Minibinder variants against a RelE/ParE family toxin

The site on this bacterial toxin, a RelE/ParE family member from a type II toxin-antitoxin system, poses a mixed chemical problem. A strand edge offers backbone hydrogen bonds, while the neighbouring helices set nonpolar patches among charged and polar side chains that are costly to bury without a partner. All structures and binding outcomes here are computed, and none has been tested by experiment.

Target sequence: TGQKVFPKSLEDEVAVEINRLQYGLSPLRKTKAMNGLGQGVIEWVKNGKPAYRMVYVVGKKAVYVLHAFSKTSDGTPKSEEDTIKLRYKMLPKDF

Starting minibinder, 65 residues: GKRRKKVVVLIANSMSLRDQKRELNKAADMAKSAFALDPRVRLLSQINTKTKNGLKAELTFEIDE

Folding the sequences together gives this model.
């Protein structure tokens, strides 16, 4: 079974970041604007082995989490980008 | 004072319903653990909705400021 489970320490760290976003604060780690995947799409970046990404949009009423994944190589795989694009289309109009 | 804030998890209809539910639970669990470390925050509700486009989990938190 190829399911991946994120480490608890990563979950706790992302927890702090999402909580900061709820308060209108910037995350503690670097982010990248990924507007090619959808206007307002932001990728939170934790480098390392493995590296981790969490992708979100901050809306007027909520923080929308679109994807989280681990990486073992350069770049974001097309499959992860396609996943983000599909979920972006689920956002309400005027989010 | 107390505030309410939302985190929404979206899983597109791009996999089986079983896999969608698994991915939804995984992302929602990650978002919920987000607030276990902040004593000012508690989860008020989680509402899971099946839509034509996929699954949505809406997590509502109460934040003591």
């Amino acid at each position: 079974t190829g399911q991946k489970v994120f480490p608890k320490s990563l979950e706790d760290e992302v927890a702090v970041e999402i909580n900061r976003l709820q308060y209108g604060l910037s995350p503690l780690r670097k982010t990248k604007a990924m507007n090619g995947l959808g206007q307002g799409v932001i990728e939170w970046v934790k480098n390392g082995k493995p590296a981790y990404r969490m992708v979100y949009v901050v809306g007027k009423k909520a923080v929308y989490v679109l994807h989280a994944f681990s990486k073992t190589s350069d770049g974001t795989p097309k499959s992860e980008e396609d996943t983000i694009k599909l979920r972006y289309k689920m956002l309400p109009k005027d989010f | 004072g107390k505030r309410r804030k939302k985190v929404v998890v979206l899983i597109a209809n791009s996999m089986s319903l079983r896999d969608q539910k698994r991915e939804l639970n995984k992302a929602a669990d990650m978002a919920k653990s987000a607030f276990a470390l902040d004593p000012r925050v508690r989860l008020l509700s989680q509402i899971n909705t099946k839509t034509k486009n996929g699954l949505k989990a809406e997590l509502t938190f109460e934040i003591d400021e």

In the starting model, the binder's first strand pairs with target Val63 and Val65, its helix lies against the target helix bearing Glu11, Asp12 and Ala15, and its third strand reaches target Tyr23. Each candidate mutates the reference, meaning the best binder so far, and is compared with it.

With Leu55Asp, predicted binding drops sharply. Leu55, on the third strand, only grazes target Met90, and the aspartate variant has no reliable pose. So light a contact hardly explains the loss; a charge here may disturb the binder's own packing.

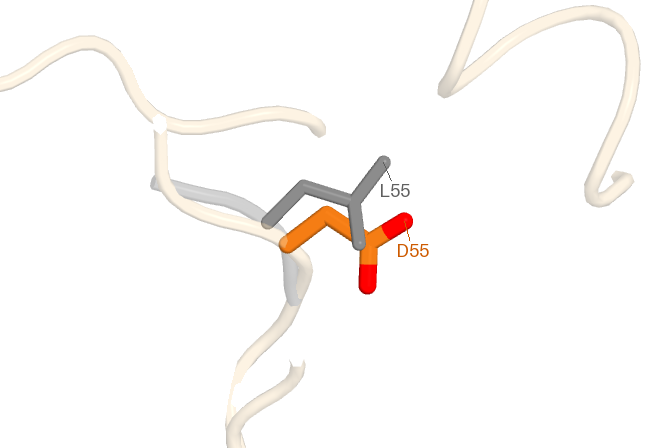
Leu55Asp is laid onto the reference pose, old side chain gray and new one orange, with no target residue (blue in other close-ups) near enough to draw. These views use one predicted model apiece and draw its polar contacts as dashes; a bond that most other predictions lack is treated as absent in the text.

For Ser33Lys/Glu65Val, modelled binding is lower. Ser33 on the helix sits at the edge of target Glu11, Asp12 and Ala15, while the binder's terminal Glu65 rests on target Tyr23. The candidate cannot be placed with confidence, and neither mutation can be blamed alone.

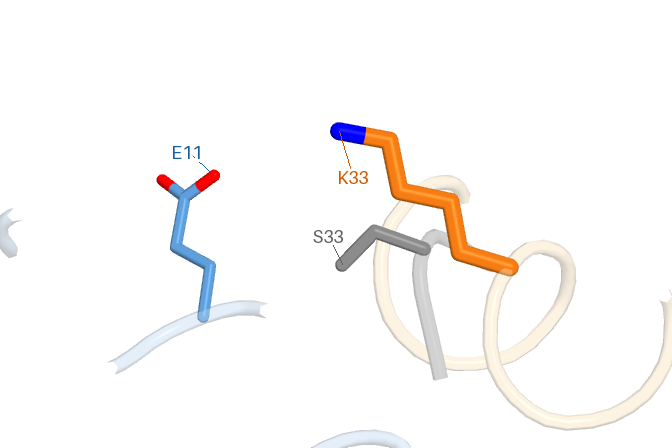
Ser33Lys is shown with target Glu11.

Grafting Lys5Ile/Phe61Ile onto the reference loosens its predicted grip. Lys5 on the first strand lies against target Gln22 and hydrogen bonds to its backbone, and Phe61 on the third strand brushes the same residue. An isoleucine side chain cannot make that bond, but without a dependable pose the cause stays open.

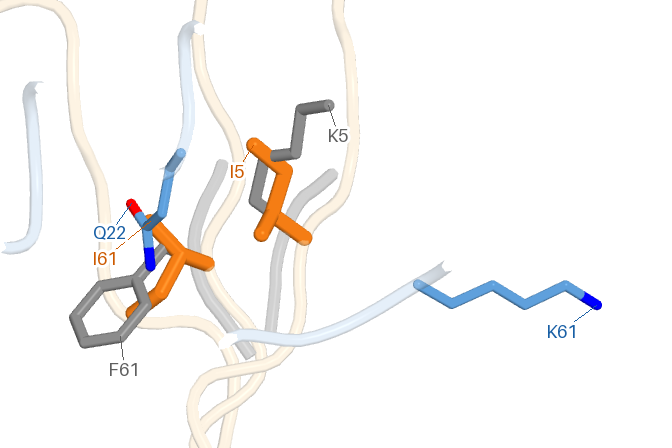
Lys5Ile/Phe61Ile is shown with target Gln22 and Lys61.

With Gly54Arg, binding falls steeply in the model. Gly54, on the third strand, just reaches target Met90. The candidate yields no trustworthy complex, perhaps because arginine needs more room or different backbone geometry.

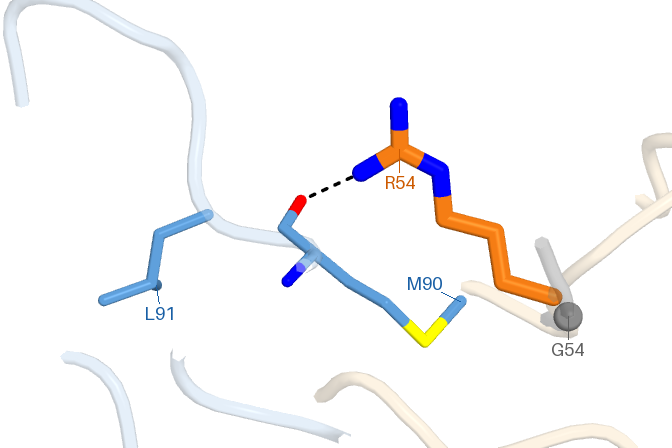
Gly54Arg is shown with target Met90 and Leu91.

For Val8Phe/Ala34Phe, computed binding is much lower. Val8 on the first strand pairs through its backbone with target Val63 and Val65 and rests on target Tyr64, while Ala34 on the helix sits against target Ala15. Aromatic rings may crowd these close contacts, but the candidate has no well-defined pose, and the effects of the two mutations cannot be separated.

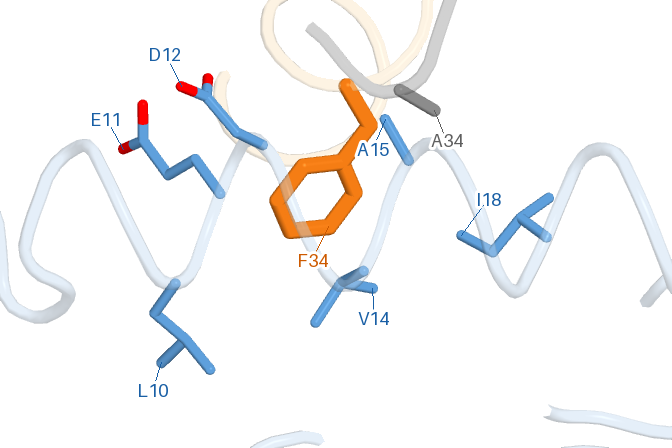
Ala34Phe is shown with target Leu10, Glu11, Asp12, Val14, Ala15 and Ile18.

Adding Ile11Ser to the reference greatly weakens its expected grip. Ile11 on the first strand makes only glancing contact with target Arg87 and Met90, yet the pose becomes uncertain without it. A branched nonpolar residue probably supports this strand better than serine does.

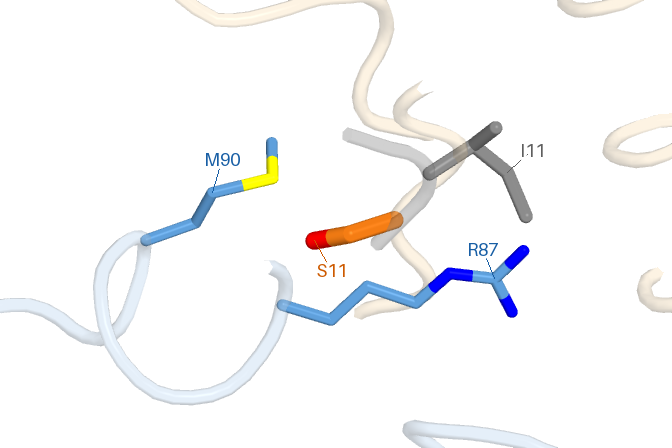
Ile11Ser is laid onto the reference pose beside target Arg87 and Met90.

Introducing Arg40Lys leaves predicted binding about the same. The arginine, in a binder loop, skims target Tyr23, and the lysine keeps no lasting contact, so that touch seems dispensable. The starting design remains the reference.

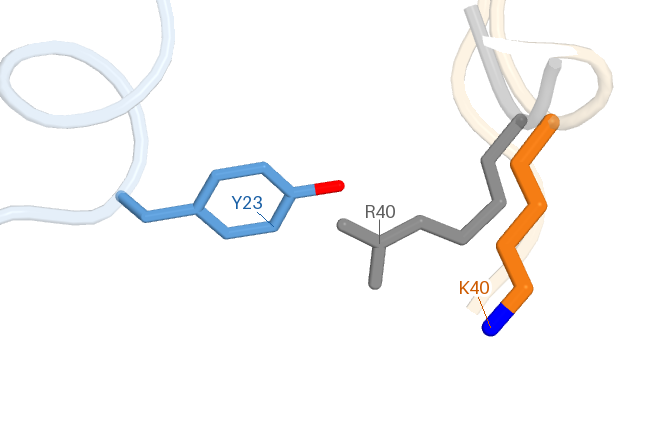
Arg40Lys is shown with target Tyr23.

With Lys5Phe/Leu37Lys, predicted binding rises. Phe5 gives up the hydrogen bond to the backbone of target Gln22 but still leans on that residue. On the helix, Leu37 lies against target Asp12; Lys37 forms a salt bridge with it and also contacts target Lys8. Lysine plausibly suits this acidic patch better, though the mutations are not tested separately.

The surrounding contacts shift too. Binder Arg3 gains a hydrogen bond to target Gln22, the backbone of binder Ser33 gains one to target Lys8, and binder Ala34 meets target Glu11. Binder Val7, Met30 and Phe35 lose their packing against target Gln22, Val14 and Asn19, respectively. Both mutations are carried forward.

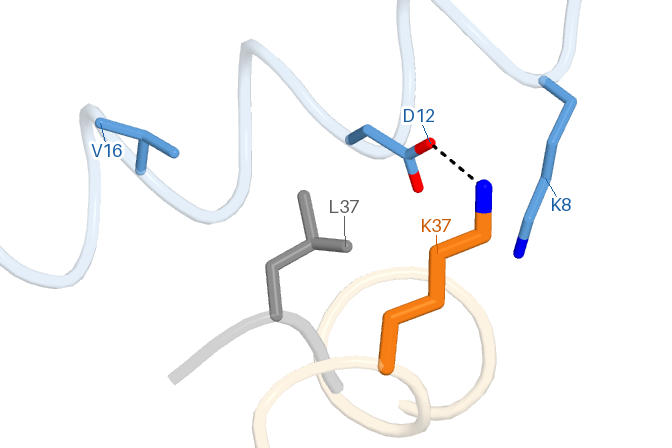
Leu37Lys is shown with target Lys8, Asp12 and Val16.

For Arg3Asn, expected binding is far lower. Arg3, early in the first strand, hydrogen bonds to target Gln22 and Tyr23 and lies against the tyrosine. Asparagine may be too short to do the same, although no reliable pose is available to check this.

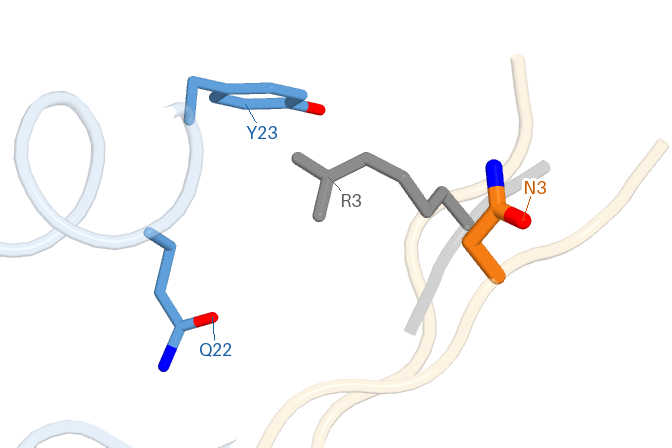
Arg3Asn is shown with target Gln22 and Tyr23.

Grafting Ala34Phe/Phe35Leu onto the reference greatly loosens its modelled grip. Binder Ala34 sits against target Glu11 and Ala15, whereas Phe34 meets target Phe6, Glu11 and Val14. Leu35 keeps its predecessor's contacts with target Ala15 and Ile18. Binder Leu10 gains target Arg87, but binder Met30 leaves target Glu11 and binder Ser33 loses its bond to target Lys8. Bulk at position 34 may displace the helix, though its effect is not isolated.

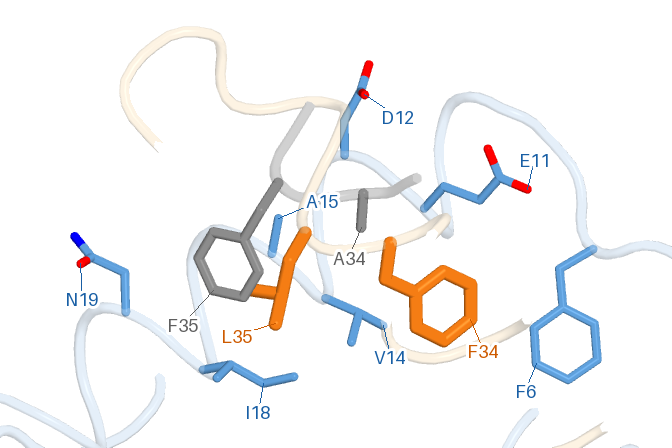
Ala34Phe/Phe35Leu is shown with target residues including Phe6, Glu11, Val14, Ala15 and Ile18.

With Lys26Gly, binding rises substantially in the model. Neither residue at this helix position holds a steady contact with the target. Binder Arg3 gains a hydrogen bond to the backbone of target Gln22, while binder Ser33 loses its bond to target Lys8. These small shifts do not explain so large a gain, particularly as glycine usually destabilizes helices. The mutation joins the reference.

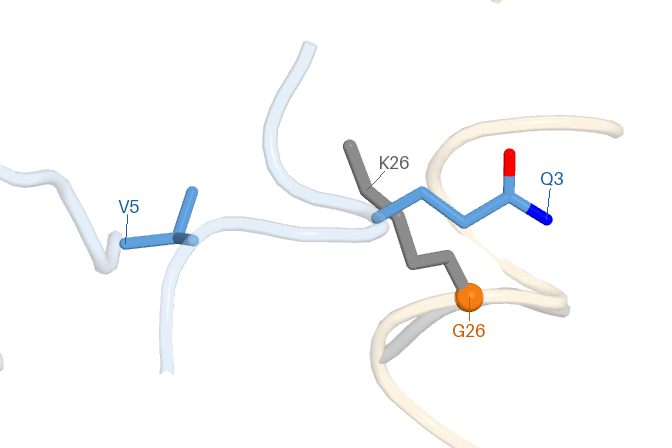
Lys26Gly is shown with target Gln3 and Val5.

For Glu65Arg, predicted binding is much lower. In this reference Glu65 both rests on target Tyr23 and hydrogen bonds to it, whereas arginine finds no stable partner. A backbone bond regained between binder Leu10 and target Val65 does not compensate, suggesting that a carboxylate beside the tyrosine matters.

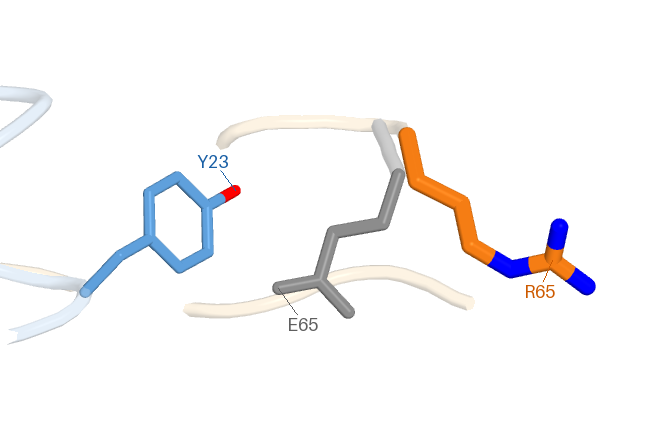
Glu65Arg is shown with target Tyr23.

Introducing Ala34Pro severely weakens the computed grip. Contact at this position moves from target Glu11 to Asp12 and Ala15. Binder Phe35 loses target Ile18 and binder Glu65 loses its bond to target Tyr23, although binder Ile63 now meets that tyrosine and binder Leu10 pairs with target Val65. Proline lacks a backbone amide hydrogen and probably distorts the helix.

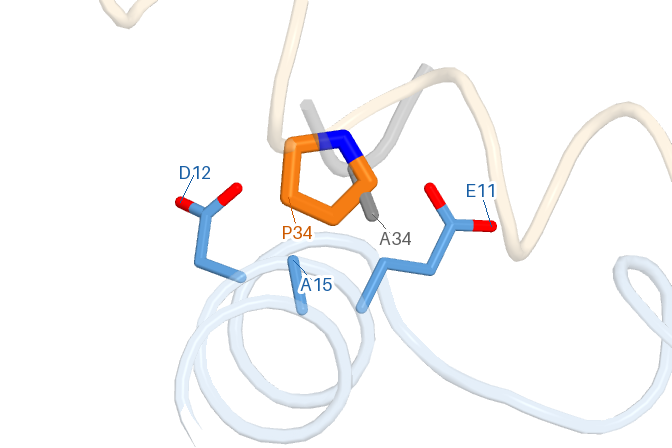
Ala34Pro is shown with target Glu11, Asp12 and Ala15.

With Ala31Ile, modelled binding rises. Alanine at this helix position has no persistent target contact, while isoleucine just reaches target Ile18 and Val65. The larger nonpolar group may fill space between the target's helix and strand. This candidate becomes the reference.

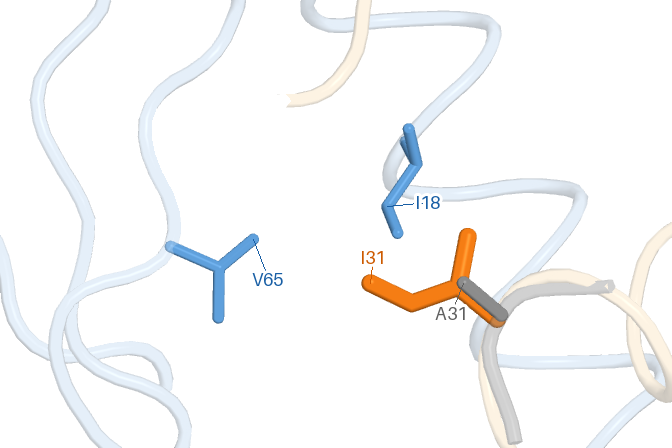
Ala31Ile is shown with target Ile18 and Val65.

For Ile63Val, predicted binding is steady. Ile63 on the third strand lightly touches target Asn19, Gln22 and Tyr23, and valine loses only the touch on Asn19. The extra carbon seems to add little, and the reference stands.

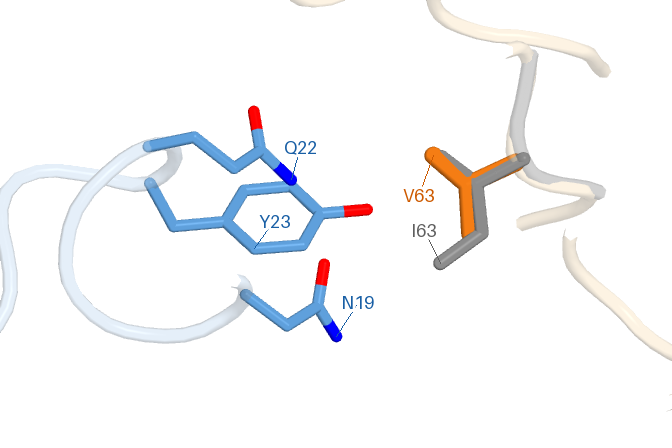
Ile63Val is shown with target Asn19, Gln22 and Tyr23.

Grafting Arg3Lys onto the reference leaves its expected grip essentially unchanged. Lysine loses the bond to the backbone of target Gln22 but still hydrogen bonds to that residue and lies against target Tyr23. Set beside the asparagine result, this suggests that length and positive charge matter more than arginine itself. Arg3 is retained.

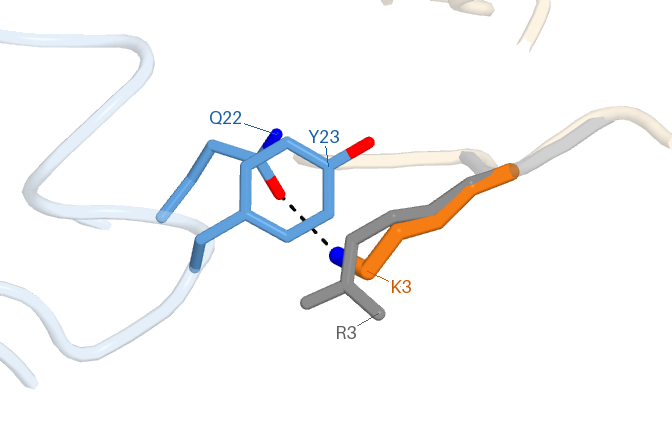
Arg3Lys is shown with target Gln22 and Tyr23.

With Val9Phe, computed binding holds steady. On the first strand, phenylalanine turns a marginal contact with target Val65 into firm packing, and binder Ile31 settles against target Ala15. The added contact brings no clear benefit, and the mutation is not kept.

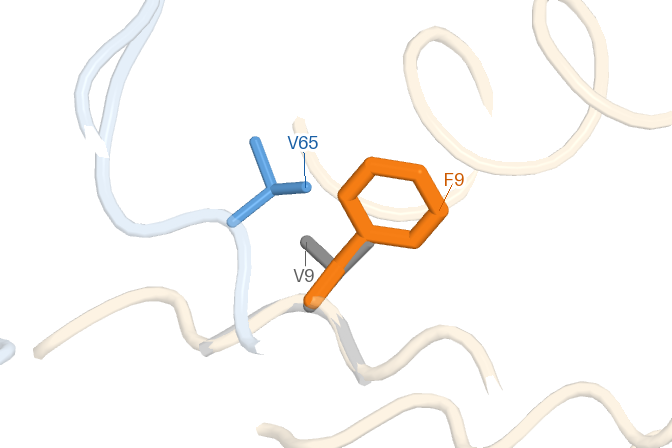
Val9Phe is shown with target Val65.

The best design overall carries Lys5Phe/Lys26Gly/Ala31Ile/Leu37Lys. Its interface is modelled with confidence, and it is predicted to bind far better than the start.

Final sequence: GKRRFKVVVLIANSMSLRDQKRELNGAADMIKSAFAKDPRVRLLSQINTKTKNGLKAELTFEIDE

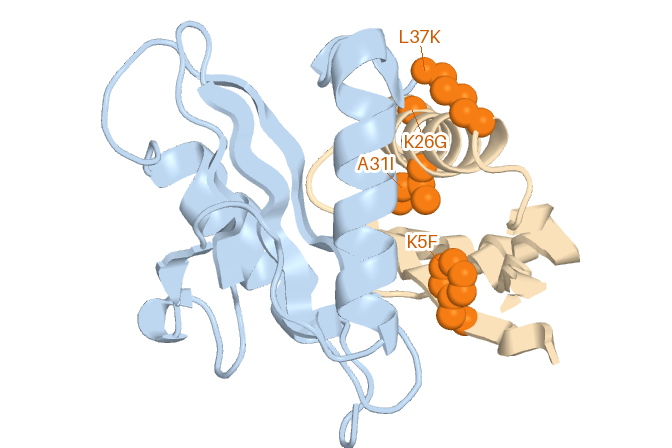
The final complex is shown with the target pale blue, the binder pale orange and the side chains that differ from the start as orange spheres.

The predictions favor a binder that extends the target's sheet, with the backbone at binder positions 6 and 8 pairing along target Val63 and Val65. Nonpolar side chains on that strand cover the adjoining surface: binder Val8 on target Tyr64, Leu10 on target Met90 and Leu91, and Ala12 on target Leu86. Around target Gln22 and Tyr23, the predictions favor a long basic residue at binder position 3 and glutamate at 65, with phenylalanine accommodated at 5.

On the binder helix, the favored pattern is glycine at 26, for reasons the contacts leave unclear, isoleucine at 31 and a small alanine at 34. Nonpolar Met30 covers target Phe6, and Phe35 covers target Ala15 and Ile18. Polar partners complete this face in the final model: binder Lys37 bridges to target Glu11 and Asp12, Ser33 bonds to target Glu11, and Glu23 pairs with target Arg87. The predictions argue against a short side chain at binder position 3, arginine at 65, proline and possibly bulk at 34, and the polar or charged replacements tried at 11, 54 and 55, even though those last positions scarcely meet the target in the starting model.